Side-chain requirements of a nanobody directed at Anaplasma nicotinate-nucleotide adenylyltransferase

The target is nicotinate-nucleotide adenylyltransferase from Anaplasma, modelled with this sequence: MVVGIFGGSFDPPHEGHLHVASELAKLLRLDAVWWIVTVNPQKSKSAHSLADRISMVERIISGRMDMKVMCAGSPYSYEVVTNLQKRYTQTRFVWIAGSDTLSTMHKWYRWTELCKLLPMVLLERRGYVYNVLRMPFAVYMENERVSDLKFLLKRRRGWSIVRWKVCAASSTQIRRSAHQSA

The starting binder is a nanobody (VHH) of 123 residues: QVQLVETGGGLVQPGGSLRLSCTASGFTIYKYAMNWVRQAPGKGLEWLSGIIALEDTTYYVDSVKGRFTISRDNAKNTLYLQMNSLQPDDTAVYFCARSFFFVRGALAPFDYWGQGTQVTVSS

Predicted starting complex, target first:
């Protein structure tokens, strides 16, 4: 069983989040995506309570039997992953996110160790991969970057960026989702 | 050493009320999701209610919503379940359980369980 871990503050969650989760679930052939709603320590205050953010995610993923929402007893992604791996010993986890996450990942607790615990895959939805590869995480962790997703998943460590343009089905779904989310 | 001890079970008539207590030691209950789970005779485990870590938000299974109330007293490090309008189908062993993750309505991996307390609703 292979599960995508989609962590974030989701404050509020939106169709772009669902798009990232859906496209990466398809691309990586994930059995499930677990949305982990957490406190974001890099914001002074959340706009919505944790309970409200959980409820909003539940509504967005409504009808997706392969997705569920949960929360954790820690705001730190490193602790979330270590606790997942400890408790779900028969499950393989993949951290999934949008590439915009690269702007803040270097501020995460033990951020240089996270992609050594599990594979991480980021979806680049717009703009140029070149621009996000200049972010501190991408520069510092270049030696852990893997372009071949099959090899990344086999290694069970490292990180990769996937361009949306390369996935034709993804661009069609994003245009439809953006049309509906207004 | 983490420990959970349930008290307050017993025999009650249909329509009656009962309050269960779960006293925690070895950790601060506010920092974890806390859950009530029951097992009726010859049945599997049923998740009833939970309270989220770091917030006072509560969730209930539909069959007990409006009748049962989960709460905690952080000063006493104690979790409560107030059970009103009890019916014979509520007869079960009741457990409190700690989890690091919270999933509404699911028997997520629970780190620690109490010994359980018997609730019997006689018709």
């Amino acid at each position: 069983m292979v599960v995508g871990i989609f962590g974030g503050s989701f404050d509020p969650p939106h169709e772009g989040h669902l798009h990232v989760a859906s496209e990466l679930a398809k691309l990586l052939r994930l059995d499930a995506v677990w949305w982990i709603v957490t406190v974001n320590p890099q914001k002074s205050k959340s706009a919505h309570s944790l309970a409200d953010r959980i409820s909003m995610v539940e509504r967005i993923i409504s009808g997706r039997m392969d997705m569920k929402v949960m929360c954790a007893g820690s705001p730190y992604s490193y602790e979330v992953v270590t606790n997942l791996q400890k408790r779900y010993t028969q499950t393989r986890f993949v951290w999934i996110a949008g590439s915009d996450t690269l702007s803040t990942m270097h501020k995460w607790y033990r951020w240089t160790e996270l992609c050594k615990l599990l594979p991480m895959v980021l979806l680049e939805r717009r703009g140029y991969v070149y621009n996000v590869l200049r972010m501190p995480f991408a520069v510092y962790m270049e030696n852990e970057r893997v372009s071949d997703l099959k090899f990344l998943l086999k290694r069970r460590r490292g990180w990769s960026i996937v361009r949306w343009k390369v996935c034709a089905a993804s661009s069609t779904q994003i245009r439809r989702s953006a049309h509906q989310s207004a | 050493q983490v420990q959970l001890v349930e008290t307050g079970g017993g025999l009650v008539q249909p329509g009656g009320s009962l309050r269960l207590s779960c006293t925690a030691s070895g950790f601060t209950i506010y920092k974890y999701a806390m859950n009530w789970v029951r097992q009726a005779p010859g049945k599997g485990l049923e998740w009833l209610s939970g309270i989220i870590a770091l917030e006072d938000t509560t969730y209930y299974v539909d069959s007990v919503k409006g009748r049962f109330t989960i709460s905690r007293d952080n000063a006493k490090n104690t979790l409560y379940l107030q059970m009103n309008s009890l019916q014979p189908d509520d007869t079960a062993v009741y457990f409190c359980a700690r989890s690091f993750f919270f999933v509404r309505g699911a028997l997520a991996p629970f780190d620690y369980w109490g010994q359980g307390t018997q609730v019997t609703v006689s018709s």

The site on the target combines a strand carrying Lys68 to Met70, the loop from Cys71 to Ser74, and two helical surfaces. One presents Leu50, Ala51, Ile54 and Glu58, and the other Glu79, Val80, Asn83, Leu84 and Arg87. Loop residues Val39, Asn40 and Tyr88 complete the site. The binder's CDR2 meets the first helical surface, while CDR3 follows the strand and loop and reaches both.

Residues are numbered sequentially along each chain, without an antibody scheme. Each variant is made from and compared with the template, the best design up to that point. All structures and binding effects come from computation rather than measurement.

1. The CDR2 mutation p.Thr57Val is expected to strengthen the complex. Binder Thr57 rests against target Ala51, whereas valine contacts both Ala51 and Leu50. Exchanging a hydroxyl for a methyl keeps the branched shape and probably suits this nonpolar patch better. Val57 enters the template.

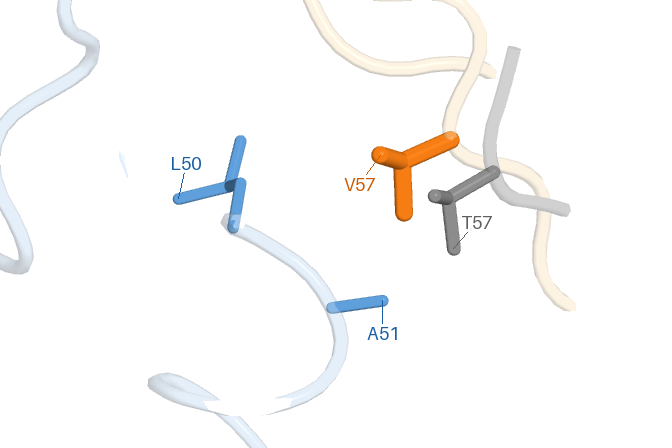
The p.Thr57Val site with target Leu50 and Ala51, showing the old side chain in gray, the new one in orange and target residues in blue. Throughout, dashed lines are the polar contacts of just the one model drawn; the text follows the consensus of the predictions, so the two can differ.

2. The p.Phe101Leu variant, in CDR3, is predicted to be strongly detrimental. Binder Phe101 lies among target Met70, Ala72, Asn83, Leu84 and Arg87; leucine keeps only Met70 and Leu84 and adds Ile36. The binder shifts, bringing its Tyr32 to target Ser74 and Glu79 and its Ala33 backbone to target Gly73. Meanwhile, binder Phe100 stops packing against that glycine, and binder Asp111 loses its salt bridge to target Arg87. The smaller side chain seems unable to fill the same space, and Phe101 stays.

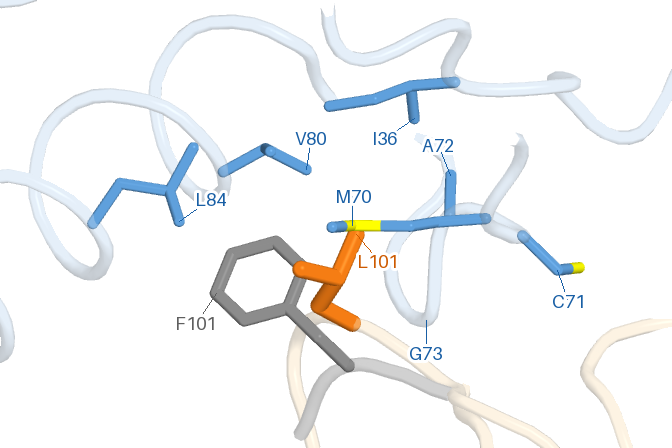
The p.Phe101Leu site with target Ile36, Met70, Cys71, Ala72, Gly73, Val80 and Leu84.

3. With p.Phe102Asn introduced in CDR3, the computed affinity falls sharply. Binder Phe102 shares a main-chain hydrogen bond with target Cys71, but the variant cannot be placed reliably on the target. Asparagine could in principle form the same bond, so the phenyl ring may help to shape the loop. The template is unchanged.

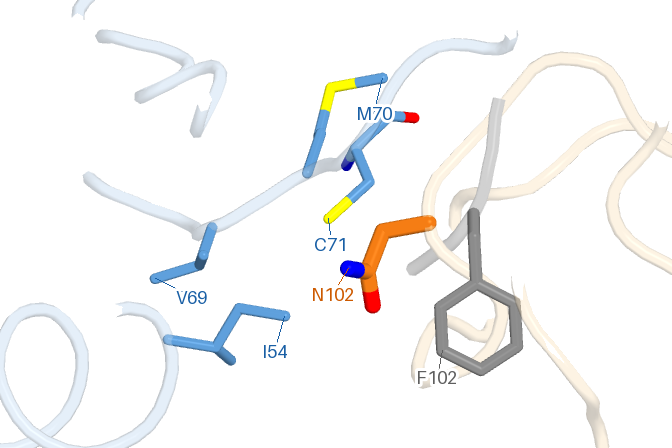
The p.Phe102Asn variant laid onto the template's pose, with target Ile54, Val69, Met70 and Cys71.

4. The p.Ala33Ser variant, in CDR1, outperforms the template in modelled binding. Neither residue makes a lasting contact with the target. Elsewhere, binder Phe101 gains contact with target Tyr88, and binder Leu54 leaves target Val39. The benefit may be indirect, as these contacts offer no clear explanation. Ser33 is carried forward.

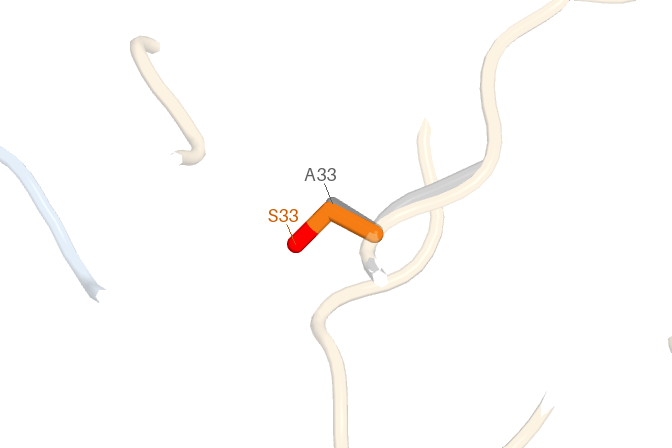
The p.Ala33Ser site, with no target residue near enough to be drawn.

5. With p.Phe101His, predicted binding goes down steeply. Binder Phe101 now touches target Met70, Ala72, Asn83, Leu84, Arg87 and Tyr88, whereas the histidine variant has no dependable binding geometry. Histidine is aromatic but smaller and more polar, which suggests that a flat ring alone does not satisfy this largely hydrophobic pocket. Phenylalanine is retained.

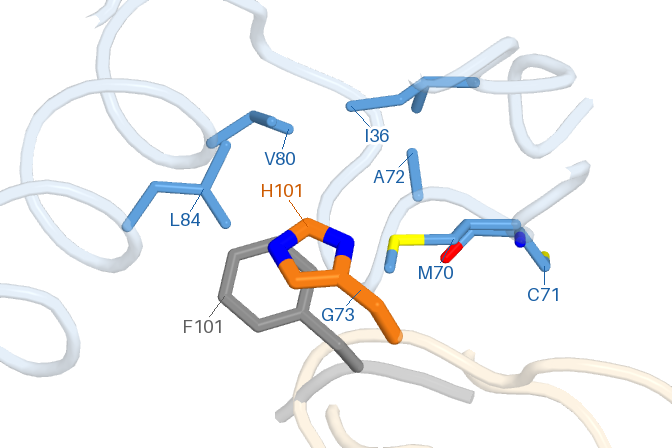
The p.Phe101His site with target Ile36, Met70, Cys71, Ala72, Gly73, Val80 and Leu84.

6. The mutation p.Phe101Met is expected to weaken the complex greatly. Of the target residues around the phenyl ring, methionine reaches only Met70 and Leu84, although binder Leu54 regains target Val39. Taken with leucine and histidine, this implies that the pocket needs both the breadth and the hydrophobicity of phenylalanine, which remains in the template.

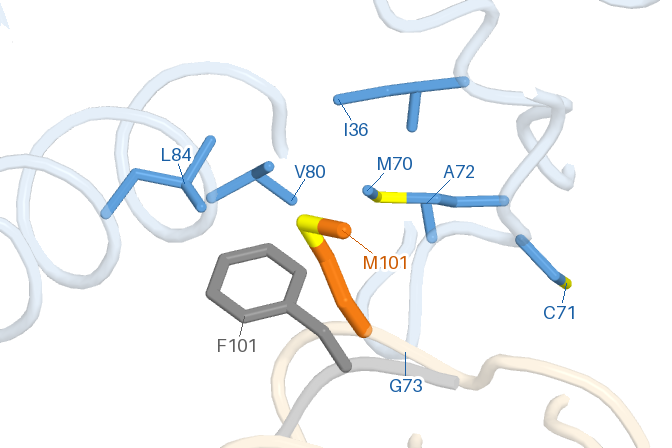
The p.Phe101Met site with target Ile36, Met70, Cys71, Ala72, Gly73, Val80 and Leu84.

7. The p.Ala108Asp variant, in CDR3, is computed to be beneficial. Binder Ala108 has no stable partner on the target, but aspartate hydrogen-bonds to target Tyr88 and, through its backbone, to target Arg87. The backbones of binder Pro109 and Phe110 also bond to this arginine, which no longer contacts binder Phe100 and Phe101 or sits near the like charge of binder Arg98. A better polar environment for the arginine plausibly outweighs the lost packing. Asp108 joins the template.

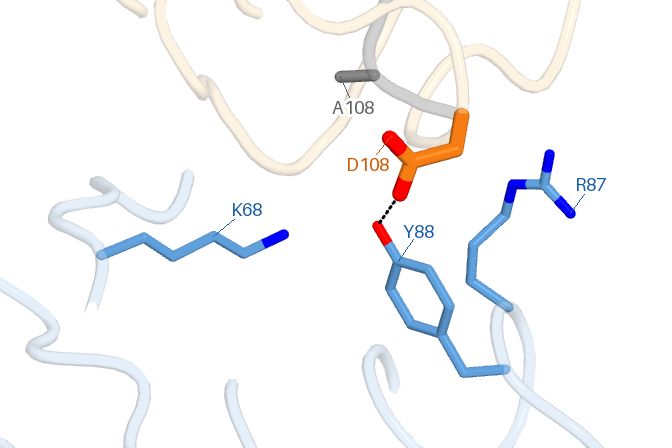
The p.Ala108Asp site with target Lys68, Arg87 and Tyr88.

8. With p.Tyr59Glu introduced in CDR2, the predicted affinity drops far below the template's. Binder Tyr59 leans on target Ile54, while glutamate finds no consistent contact. A charged carboxylate is probably a poor substitute for an aromatic face against this aliphatic side chain. Tyr59 is kept.

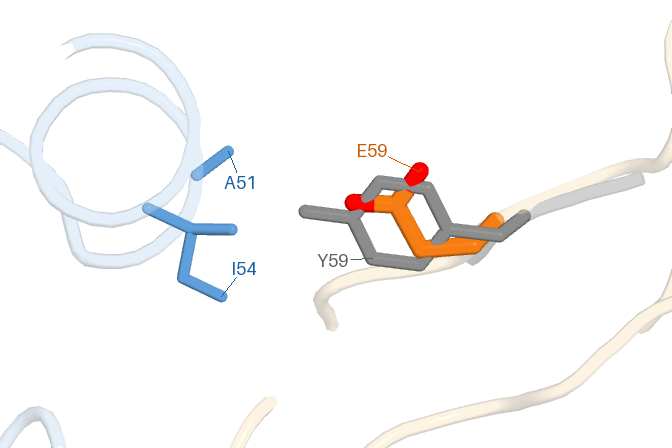
The p.Tyr59Glu site with target Ala51 and Ile54.

9. The p.Ile52Tyr variant, in CDR2, underperforms the template by a wide margin in modelled binding. Tyrosine preserves isoleucine's contacts with target Leu50 and Cys71, and also touches Ala72 and Gly73 and hydrogen-bonds to their backbone. However, binder Val103 loses target Lys68, and binder Pro109 loses its bond to target Arg87. The larger ring may unsettle CDR3, so added local contacts need not improve the whole interface. Ile52 stays.

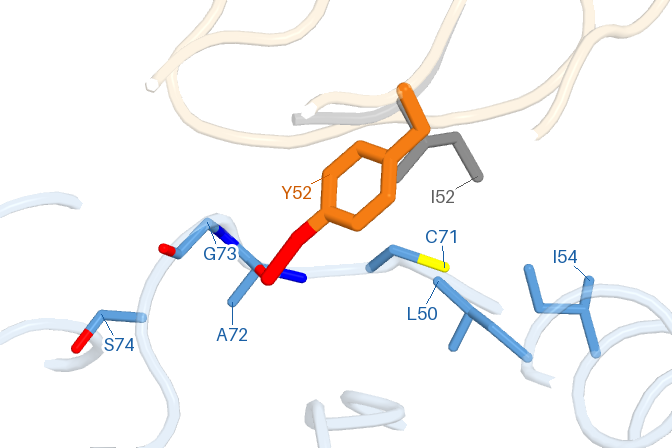
The p.Ile52Tyr site with target Leu50, Ile54, Cys71, Ala72, Gly73 and Ser74.

10. With p.Arg104Pro in CDR3, computed binding goes down markedly. Binder Arg104 forms a salt bridge with target Glu58, whereas proline only grazes Ile54, Glu58 and Val69. Binder Tyr59, Val103 and Asp108 lose their respective contacts with target Ile54, Lys68 and Tyr88. New salt bridges, from binder Glu55 to target Lys43 and binder Asp108 to target Lys68, do not compensate. Both the missing charge and proline's restricted backbone may contribute, and arginine is retained.

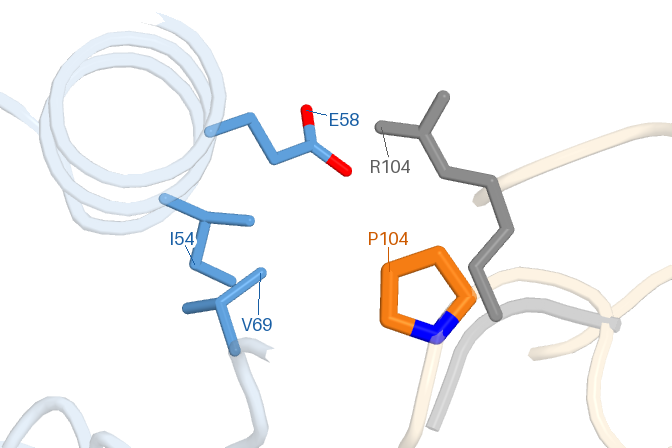
The p.Arg104Pro site with target Ile54, Glu58 and Val69.

11. The mutation p.Phe102Tyr is expected to weaken the complex severely. The main-chain bond to target Cys71 survives, and binder Leu54 and Glu55 gain contacts with target Gly73 and Asn40, respectively. Yet binder Tyr59 parts from target Ile54, and binder Val103 from target Lys68. The added hydroxyl may disturb how the loops sit together. The template keeps Phe102.

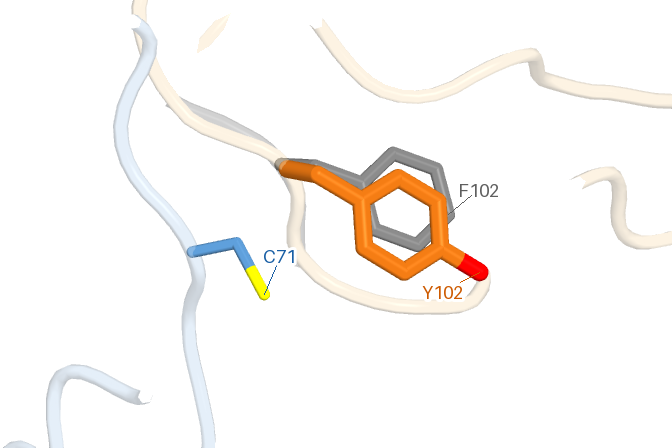
The p.Phe102Tyr site with target Cys71.

12. The p.Glu55Ser variant, in CDR2, is predicted to be beneficial. In the template, binder Glu55 lies against target Val39 and Leu50. Serine scarcely reaches them, while neighbouring binder Leu54 gains contact with target Gly73. Removing a charge from nonpolar surroundings may help, though the contacts do not settle the cause. Ser55 is carried forward.

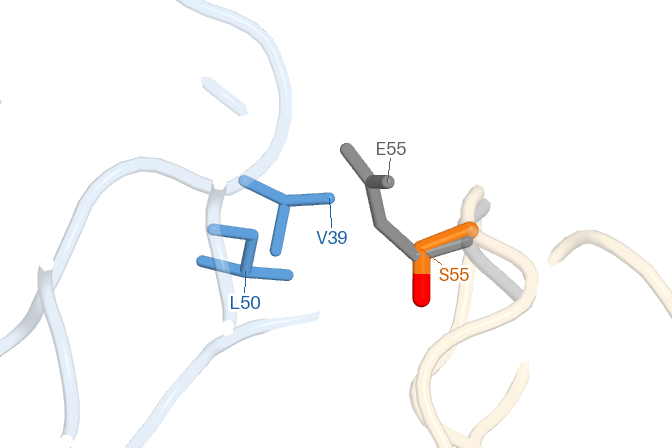
The p.Glu55Ser site with target Val39 and Leu50.

13. With p.Pro109Met introduced in CDR3, the modelled affinity falls. Binder Pro109 only brushes target Arg87 and Tyr88. Methionine extends this faint contact to target Lys68 and Met70, but binder Asp108 loses its hydrogen bond to Tyr88. Proline's rigidity may hold its neighbour in position, and it remains in the template.

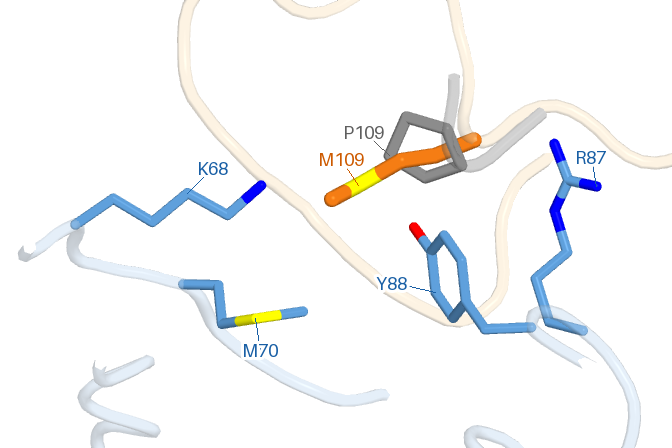
The p.Pro109Met site with target Lys68, Met70, Arg87 and Tyr88.

14. The p.Phe110Ile variant, in CDR3, parallels the template in predicted binding. Both residues bond to target Arg87 through their backbone, which may explain why the side chain can change. Binder Asp108 gains packing against target Tyr88 without clear benefit, and the mutation is not adopted.

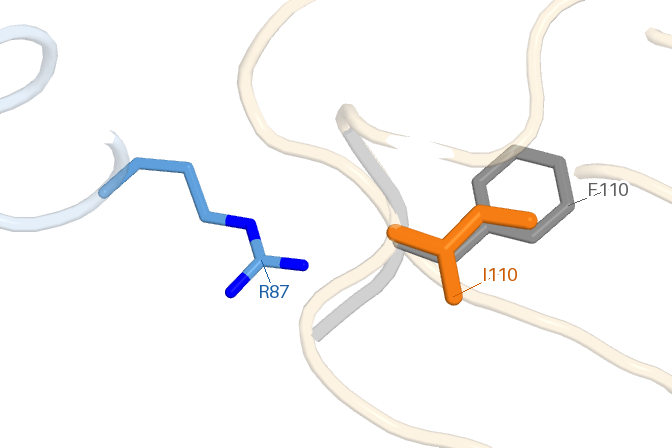
The p.Phe110Ile site with target Arg87.

15. With p.Ser55Asn, computed binding stays about where it is. Asparagine sits more firmly than serine against target Val39 and Leu50 and hydrogen-bonds to target Asn40, while binder Ile52 also reaches Val39. The cost of taking an amide out of water may offset these gains. Ser55 stays.

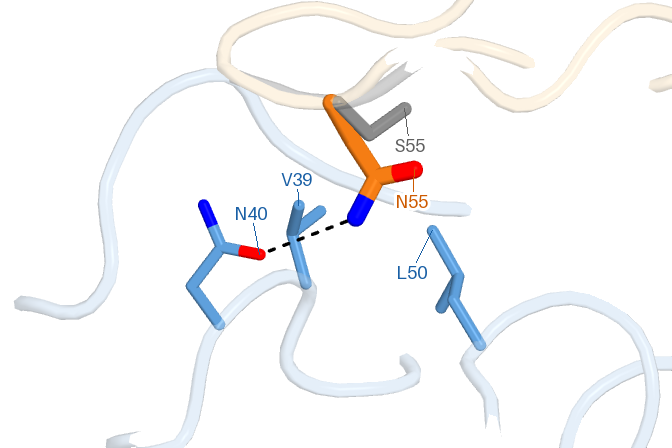
The p.Ser55Asn site with target Val39, Asn40 and Leu50.

16. The mutation p.Phe102Met is expected to leave the complex much weaker. The main-chain bond to target Cys71 persists, but binder Tyr59 again loses target Ile54. Together, the asparagine, tyrosine and methionine variants suggest that an unsubstituted phenyl ring has a structural role that its direct contacts do not reveal. Phe102 is retained.

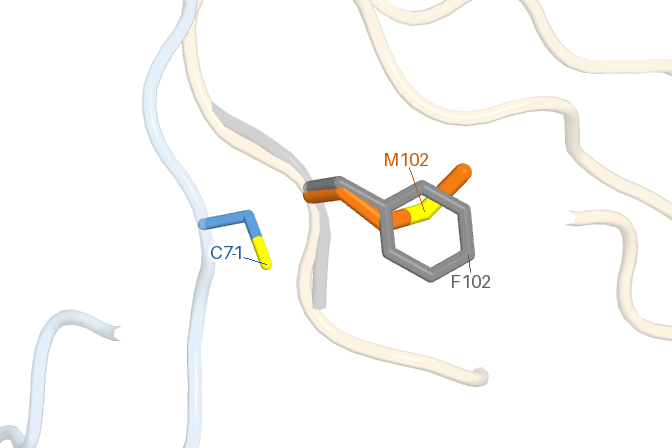
The p.Phe102Met site with target Cys71.

17. The p.Phe100Thr variant, in CDR3, is computed to be highly detrimental. Binder Phe100 covers target Ala72, Gly73, Ser74 and Asn83 and shares a main-chain hydrogen bond with Gly73. No trustworthy arrangement of the complex emerges with threonine, which is probably too small to span this surface. The template is unchanged.

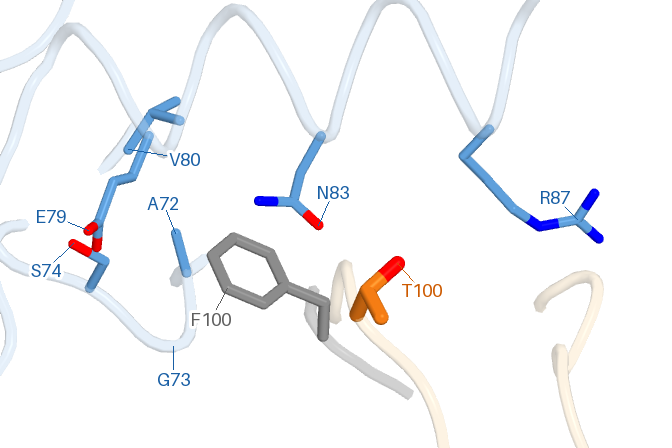
The p.Phe100Thr variant laid onto the template's pose, with target Ala72, Gly73, Ser74, Glu79, Val80, Asn83 and Arg87.

18. With p.Leu107Ile introduced in CDR3, the predicted affinity holds roughly steady. Neither isomer engages the target persistently, so the exchange presumably has little to disturb. Leu107 is kept.

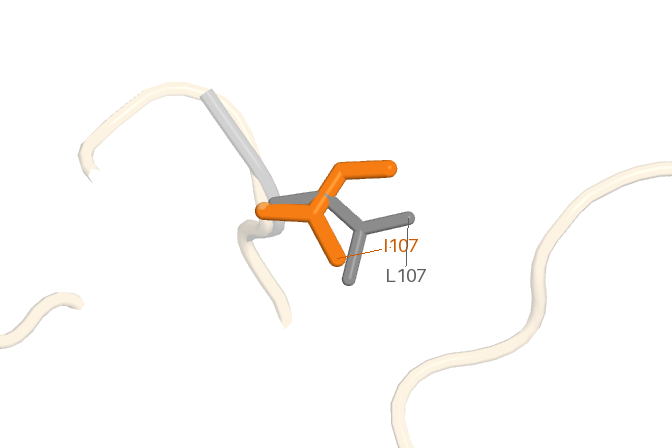
The p.Leu107Ile site, with no target residue near enough to be drawn.

The best design of the series carries p.Ala33Ser/p.Glu55Ser/p.Thr57Val/p.Ala108Asp. Its interface is modelled with confidence, and its predicted binding is far better than that of the starting design.

Its sequence is: QVQLVETGGGLVQPGGSLRLSCTASGFTIYKYSMNWVRQAPGKGLEWLSGIIALSDVTYYVDSVKGRFTISRDNAKNTLYLQMNSLQPDDTAVYFCARSFFFVRGALDPFDYWGQGTQVTVSS

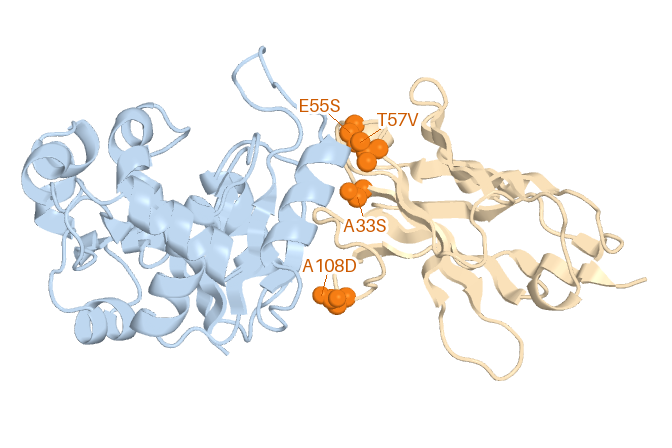
The whole final complex, with the target in pale blue, the binder in pale orange and the side chains that differ from the start as orange spheres.

The predictions favor a binder built around three consecutive CDR3 phenylalanines. Binder Phe100 covers the target loop at Gly73, Phe101 fills the pocket lined by target Met70, Val80 and Leu84, and Phe102 pairs its backbone with target Cys71. Around this core, they favor arginine at binder position 104 opposite target Glu58, and aspartate at 108 followed by proline beside target Arg87 and Tyr88. In CDR2, binder Ile52, Val57 and Tyr59 supply nonpolar surface for target Leu50, Ala51 and Ile54. A small neutral residue, serine or asparagine, is preferred at binder position 55 and serine at 33, while 107 and 110 tolerate isoleucine.

The predictions disfavor smaller, more flexible or more polar replacements for the core phenylalanines. They also argue against tyrosine at binder position 52, glutamate at 55 or 59, proline at 104 and methionine at 109. Added contacts appear to be of little use when they come at the expense of those that already hold the loops against the target.